# Fitting a nanobody to a MarR family regulator

The target is a MarR family winged helix-turn-helix transcriptional regulator from the Bacteroidota/Chlorobiota group: MLDKCLYFSVNSLSRIMGRLADESFGPTALSPSHAILLTTINENPGIGPNELSKILQIAPSTVTRFVDVLEKRGLIYREIEGKLSKIYNTEKGINLQPVIKSCWDSLYESYTEKLGERLSGVLNDLVKESSKKLE

The starting binder is a 118-residue nanobody: QVQLVESGGGLVQAGGSLRLSCVVSGSISGVLYMGWYRQAPGKQRELVAAIFRDGVALYVDSVKGRFTISKDNAKKTVYLQMNSLKPEDTADYFCNLKSSNSDIPNVWGQGTQVTVSS

Modelled complex:
């Protein structure tokens, strides 16, 4: 019976949260992952791809794909200095940061309104503890 | 249970201005954001501007600096002030409301036509 399977339950919830996140970020046409990357670059202008990979705990190839998306949108730009790439925010990228905050607030509201803040907090703590124990 | 009624469209000369209004009937509790979208003949509906609960606004590049989205929570109304109108702004304009309430998660108005003559 799948209703007692932790694996199935976690993946089902993950898909539901993904839809809520996509809806909350809908006006930006950015995923939450792209938004986190932009925020990190806004906080660290001139950061290199290797440091982004380390900070965000994502593969270098994923950093490259995300940076390409943000650059195509005019939110960042790259400068090549010899063998090293440096990544900078644009004015457009800086100005999107308050919108990104509003999107995170919208996501938080969308699930806490249904679950309540208490259940949402307990659930988050349990997921974090479970993840740590299963490592 | 929640309805959106747009008004303020019409025919205007290039360079002119219009103000669109979107009145919400029903509760605005749980609203995450409201927005204006537009659809020209033969094209897909596209975002024009959105305003979040905290008042932060987002604009598509083609209207930035010319259009202003605002809201009046007491009147349950969202406005789109459209200045320096161009023929390419010609479209049906639709108000949209996104809510965390699962009974009314995504609501659209019937639209109001804006025609900009050259």
């Amino acid at each position: 019976m799948l209703d007692k399977c932790l694996y199935f339950s976690v993946n089902s919830l993950s898909r539901i949260m993904g839809r809520l996140a996509d809806e909350s970020f809908g006006p930006t046409a950015l995923s939450p992952s792209h938004a986190i990357l932009l925020t990190t670059i806004n906080e660290n202008p001139g950061i290199g791809p290797n440091e982004l990979s380390k900070i965000l705990q994502i593969a270098p190839s994923t950093v490259t794909r995300f940076v390409d998306v943000l650059e195509k949108r005019g939110l960042i730009y790259r400068e090549i200095e010899g063998k090293l790439s440096k990544i900078y925010n644009t004015e457009k990228g800086i100005n999107l940061q308050p919108v990104i905050k509003s999107c995170w607030d919208s996501l938080y509201e969308s699930y806490t309104e249904k679950l309540g803040e208490r259940l949402s907090g307990v659930l988050n703590d349990l997921v974090k503890e479970s993840s740590k124990k299963l490592e | 249970q929640v309805q959106l009624v747009e008004s303020g469209g019409g025919l205007v000369q290039a360079g002119g201005s219009l103000r669109l209004s979107c009145v919400v009937s029903g509760s605005i509790s749980g609203v995450l954001y409201m927005g204006w979208y537009r659809q020209a003949p033969g094209k897909q509906r596209e975002l024009v501007a959105a305003i979040f609960r905290d008042g932060v606004a987002l604009y598509v590049d083609s209207v930035k600096g010319r259009f202003t989205i605002s809201k009046d929570n007491a009147k349950k109304t969202v406005y789109l002030q459209m200045n320096s109108l161009k023929p390419e702004d010609t479209a049906d304009y639709f108000c949209n409301l996104k809510s965390s309430n699962s009974d009314i998660p995504n609501v659209w108005g019937q639209g109001t036509q804006v025609t900009v003559s050259s």

Numbering is sequential along each chain and follows no antibody scheme. All structures and outcomes here are computed, and none comes from an assay.

The site spans helical residues L20 to T28 and K92 to K114 of the target. Binder Y33, L47, A50, F52 and L58 gather around target P27, with F52, V56 and L58 reaching target V99. Elsewhere the contacts are more polar: binder R53 and D61 form salt bridges with target E109 and K92, respectively.

Each trial edits the current lead, the best design so far.

## Trial 1: F52Y, L58F, S100H, S102R

Together, F52Y, L58F, S100H and S102R are predicted to be helpful, and all are carried forward.

In CDR2, Y52 keeps packing against target P27, S102 and C103, leaves V99, and gains a hydrogen bond to the target S24 backbone. The larger F58 retains target P27, T28 and V99 and also reaches L96. In CDR3, H100 preserves serine's contacts with target S110, E113 and K114, while R102 lies against target R19 despite their like charges.

Elsewhere, binder L32 gains target E23 and binder R53 pairs with target E113, but binder Y33 loses its hydrogen bond to the E23 backbone. The added hydroxyl and broader ring plausibly help, though no edit is isolated.

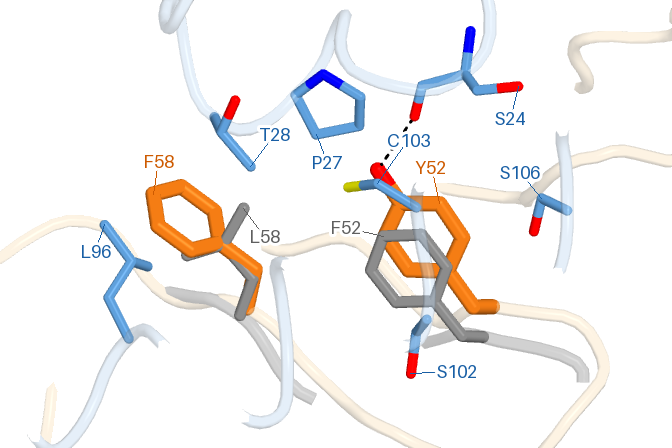
F52Y and L58F near target S24, P27, L96 and C103, with old side chains gray, new ones orange and target residues blue. These views use one predicted model apiece and draw its polar contacts as dashes; the discussion ignores those that don't recur across predictions.

## Trial 2: L32I, F58Y, H100S, N101S

The combination of L32I, F58Y, H100S and N101S is predicted to be very harmful, so the current lead stays.

The variant cannot be placed reliably on the target, which leaves only the old contacts to reason from. Binder L32 rests on target E23 and S106, H100 bonds to target E113, and N101 has no steady partner. Binder F58 covers a largely nonpolar patch where a hydroxyl might be costly to bury.

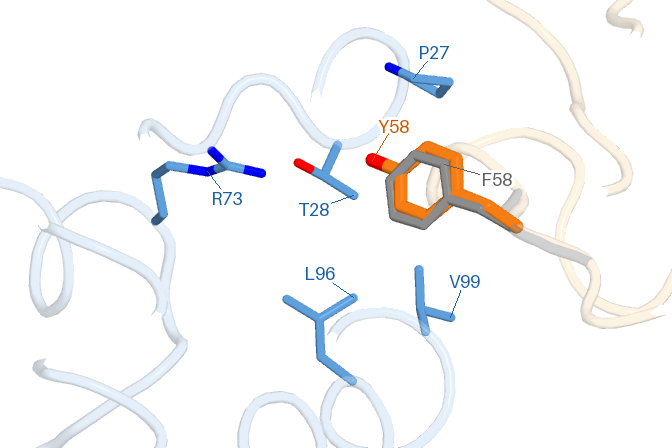
F58Y laid onto the earlier pose, near target P27, T28, R73, L96 and V99.

## Trial 3: A50T, D54E, F58Y, K98H

A50T, D54E, F58Y and K98H are jointly predicted to be strongly harmful and are dropped.

No dependable binding arrangement emerges. In the current lead, binder A50 lies against target P27, D54 hydrogen-bonds to target S102, and K98 rests on target E23. A branched threonine may crowd the proline. F58Y recurs, but again in company, so its share is unknown.

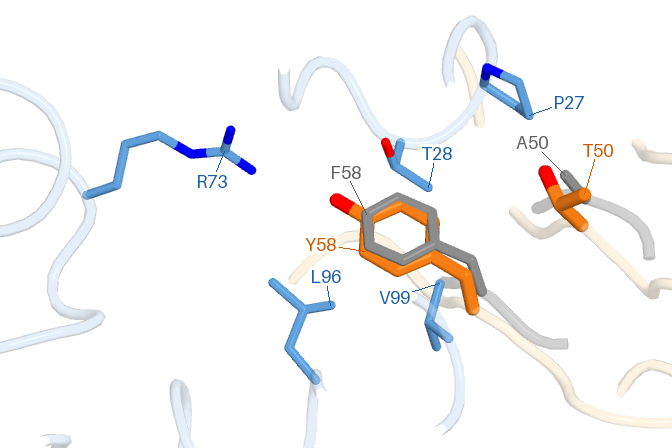
F58Y and A50T beside target P27, T28, L96 and V99.

## Trial 4: Y33F, R102K

Pairing Y33F with R102K is predicted to be very harmful, and neither is kept.

Both edits are conservative, yet the binder's placement becomes uncertain. Binder Y33, in CDR1, packs against target P27, and R102 against target R19. Phenylalanine keeps the ring and lysine keeps the charge, so these contacts do not explain the loss.

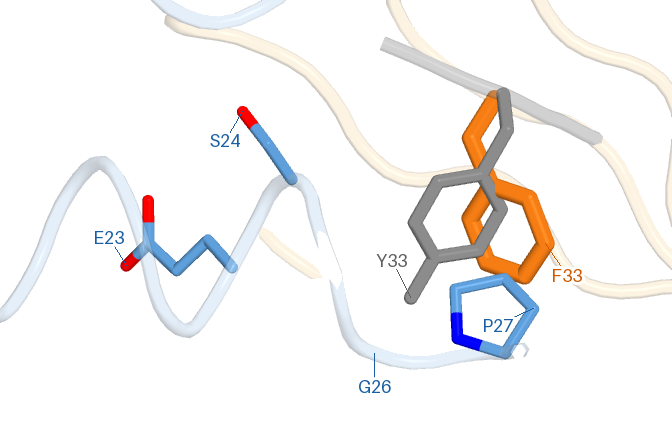
Y33F laid onto the earlier pose, near target E23, S24, G26 and P27.

## Trial 5: L32I, P105G

L32I with P105G is predicted to be helpful, and this variant becomes the current lead.

Binder L32 packs against target E23 and S106, whereas I32 only grazes them and S24. Binder position 105 has no steady contact before or after, and the salt bridge from binder R53 to target E113 disappears. The contacts do not account for the gain. Glycine might let CDR3 relax, but that is conjecture.

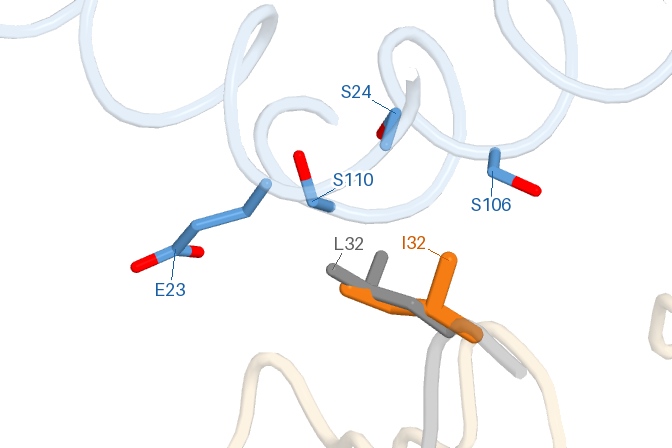
L32I beside target E23, S24, S106 and S110.

## Trial 6: Y52I, V56I

Making Y52I and V56I is predicted to be highly harmful, leaving the current lead unchanged.

The modelled complex is too uncertain to read. Isoleucine lacks both the ring that binder Y52 lays against target P27, S102 and C103 and the hydroxyl suited to the S24 backbone. The second edit adds bulk where binder V56 meets target P98 and V99.

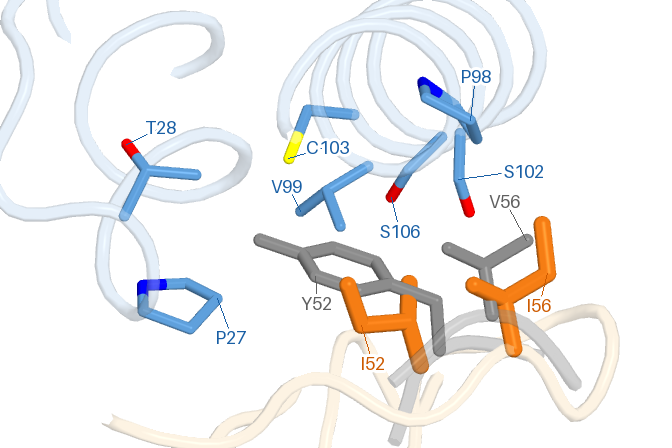
Y52I and V56I near target P27, P98, V99, S102 and C103.

## Trial 7: V56F, H100D

V56F and H100D, taken together, are predicted to be very harmful and are discarded.

The variant finds no convincing position. Binder H100 now packs against target S110 and E113 and hydrogen-bonds to the latter, so aspartate may be repelled by that glutamate. Phenylalanine could also be too large for valine's place beside target P98 and V99.

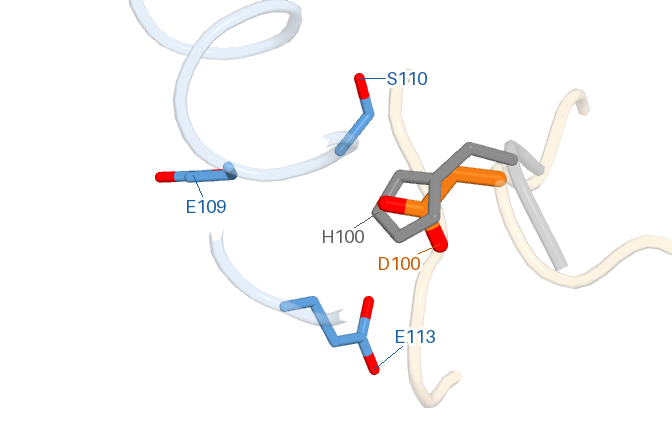
H100D laid onto the earlier pose, near target E109, S110 and E113.

## Trial 8: Y33F, D54E

The pair Y33F and D54E is predicted to be strongly harmful, and the current lead stands.

New contacts cannot be assigned with confidence. Binder Y33 loses its hydroxyl beside target P27. Lengthening binder D54 might disrupt its hydrogen bond to target S102 while keeping a negative charge near target D105.

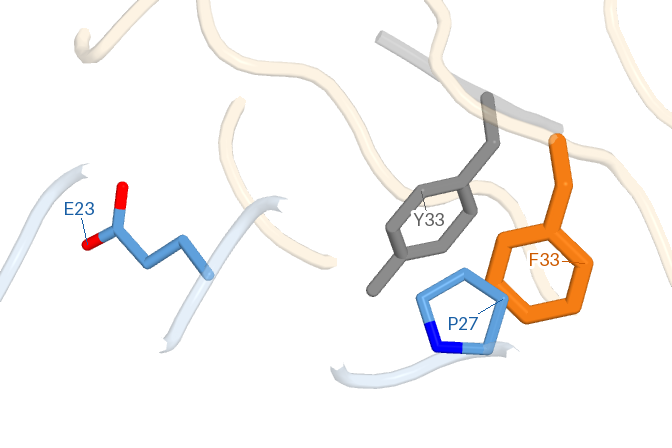
Y33F beside target E23 and P27.

## Trial 9: D54Q, H100S

Combining D54Q and H100S is predicted to be very harmful, so both are dropped.

Binder Q54 removes the like-charge pairing with target D105 and packs against it, trading the bond to S102 for bonds to target S106 and E109. Binder S100 only brushes target E23, S110 and K114, losing histidine's packing and its bond to E113. Either lost anchor could matter, and new hydrogen bonds do not guarantee a better design.

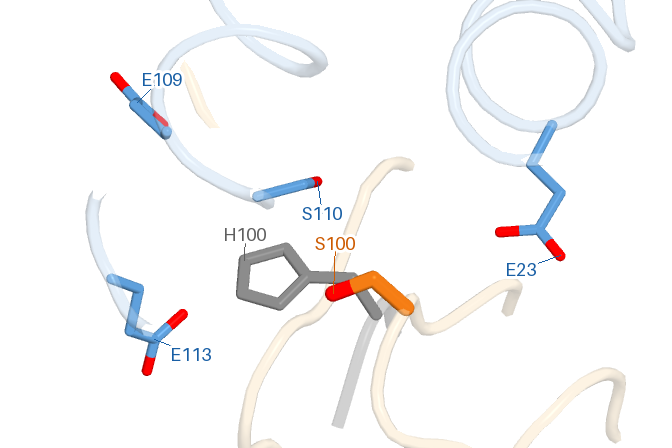
H100S near target E23, E109, S110 and E113.

## Trial 10: Y33T, Y52T

Y33T plus Y52T is predicted to be highly harmful and is not carried forward.

No trustworthy complex results. Both binder tyrosines lie against target P27, and threonine is probably too short to replace their rings or to reach the target S24 backbone from position 52.

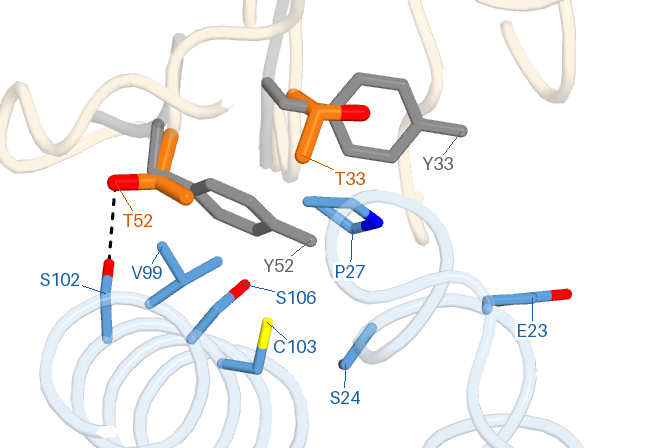
Y52T and Y33T near target E23, S24, P27 and C103.

## Trial 11: S29L, Y33F, F58I, R102L

As a set, S29L, Y33F, F58I and R102L are predicted to be very harmful, and none is kept.

The binding geometry is unresolved. Binder S29 hardly reaches target E113, but Y33 and F58 both cover target P27. In the current lead, binder R102 forms a salt bridge with target E23, which leucine cannot make. Lost packing and lost charge may both contribute.

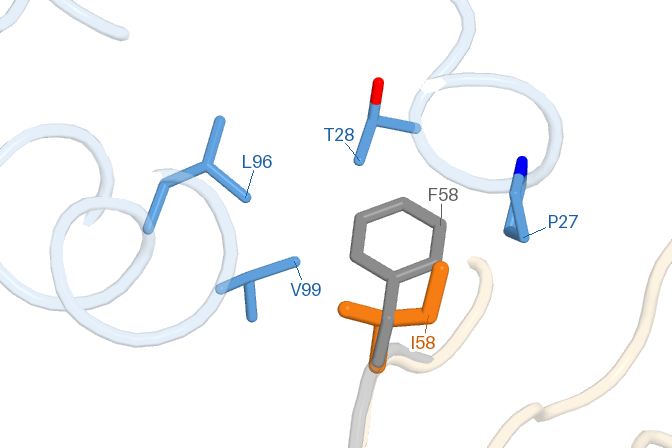
F58I laid onto the earlier pose, near target P27, T28, L96 and V99.

## Trial 12: Y33F, A50I, Y52W, K98Q

Introducing Y33F, A50I, Y52W and K98Q is predicted to be strongly harmful, so the current lead remains.

The variant has no reliable fit. Isoleucine and tryptophan may overfill the space around target P27, while K98Q removes a positive charge beside target E23.

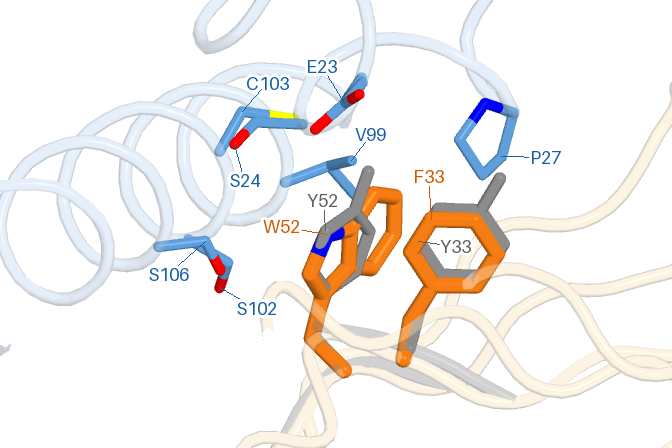
Y52W and Y33F laid onto the earlier pose, near target E23, S24, P27 and C103.

## Trial 13: Y52S, R102S

Y52S and R102S together are predicted to be very harmful and are set aside.

Where this binder would sit is unclear. Small serines probably cannot replace the packing of binder Y52 against target P27, S102 and C103, or the salt bridge from binder R102 to target E23.

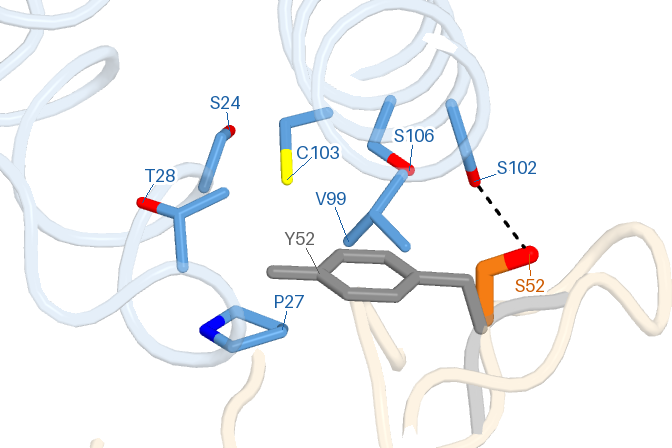
Y52S near target S24, P27, S102 and C103.

## Trial 14: A50F, R102N

A50F with R102N is predicted to be highly harmful, and the current lead is retained.

Binder F50 keeps alanine's contact with target P27 and adds T28. However, binder Y52 and F58 both lose P27, and F58 also loses T28, suggesting that the new ring displaces its neighbours. Binder N102 gives up the salt bridge to target E23 and merely grazes K114.

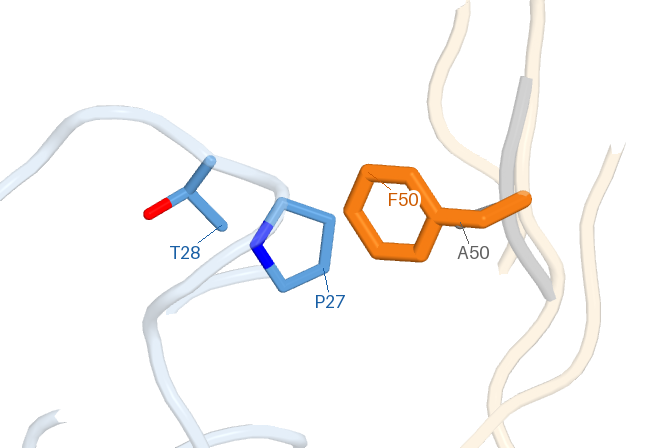
A50F beside target P27 and T28.

## Trial 15: I32L, H100I

The pair I32L and H100I is predicted to be helpful, and both enter the current lead.

Where binder I32 makes only glancing contact, the restored leucine packs against target E23, S24 and L107 and makes a backbone hydrogen bond to S106. Binder I100 exchanges histidine's hold on target E113 for packing against L20 and Y111, keeping S110.

The backbones of binder G30 and V31 also gain hydrogen bonds to target S110, and G30 to E113, although binder V56 leaves target P98. Hydrophobic side chains that reach target leucines and a tyrosine may help seat CDR1 more closely. Neither edit can be credited alone.

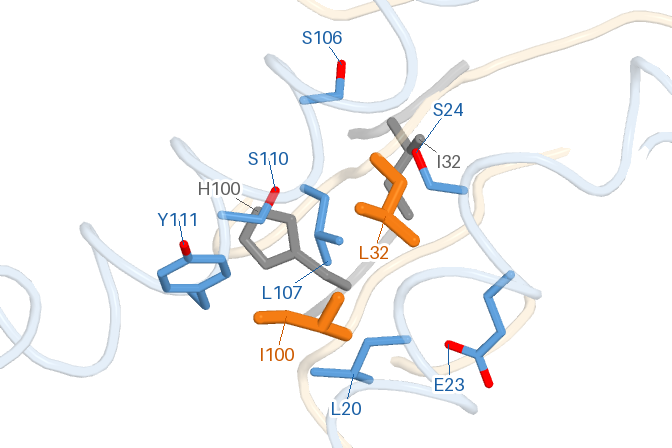
H100I and I32L near target L20, E23, L107, S110 and Y111.

## Trial 16: G30A, L32I

G30A combined with L32I is predicted to be very harmful, and both are dropped.

The variant's placement is uncertain. A methyl group at binder position 30 may disturb the backbone bonds to target S110 and E113, and isoleucine may not reach target L107. Because L32I accompanies a gain in trial 5, any cost it has here probably depends on context.

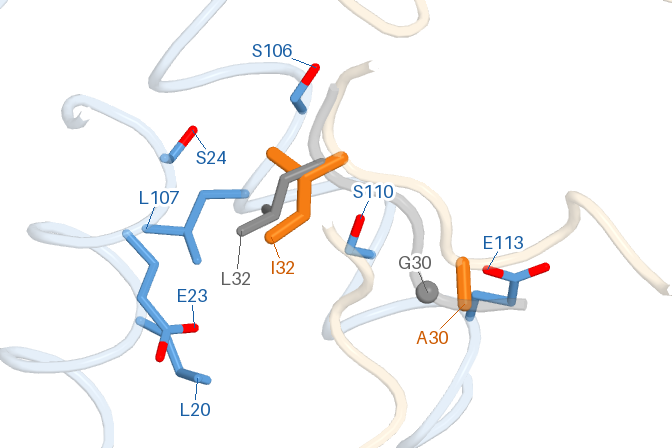
L32I and G30A laid onto the earlier pose, near target S24, L107, S110 and E113.

## The resulting design

The best design comes from trial 15: QVQLVESGGGLVQAGGSLRLSCVVSGSISGVLYMGWYRQAPGKQRELVAAIYRDGVAFYVDSVKGRFTISKDNAKKTVYLQMNSLKPEDTADYFCNLKSINRDIGNVWGQGTQVTVSS

It differs from the start by F52Y, L58F, S100I, S102R and P105G. It is predicted to be far better than the starting nanobody, and its interface is modelled with confidence.

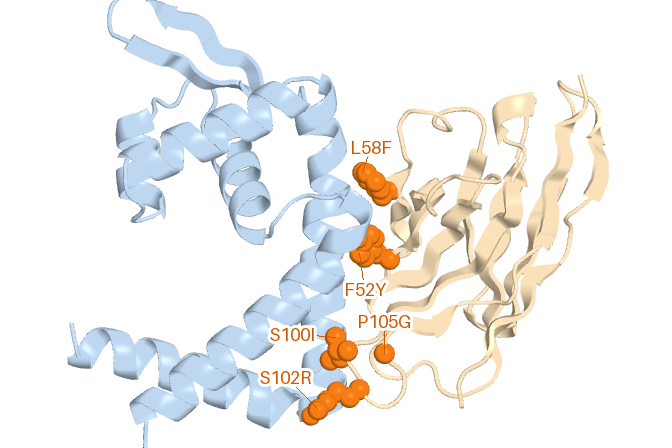
The whole final complex, with the target pale blue, the binder pale orange and side chains that differ from the start as orange spheres.

## What this target wants from a binder

Around target P27, V99 and C103, the predictions favor aromatic binder residues Y33, Y52 and F58 beside a small A50 and a compact V56. Tyrosine at 52 also supplies a hydrogen bond to the target S24 backbone.

Toward target L20, L107 and Y111, they favor aliphatic binder residues L32 and I100, with glycine at 30 where the CDR1 backbone meets target S110. The favored design also keeps polar links: binder R53 to target E109 and E113, binder D54 to target S102, and binder D61 to target K92. Binder R102 and G105 are retained without a clear role in the final interface.

The predictions disfavor removing the aromatic rings, changing either tyrosine, adding a hydroxyl at 58, enlarging positions 30, 50 or 56, lengthening D54, or placing aspartate at 100. Every trial combines edits, so these are patterns across variants, and the effect of each single edit remains an inference.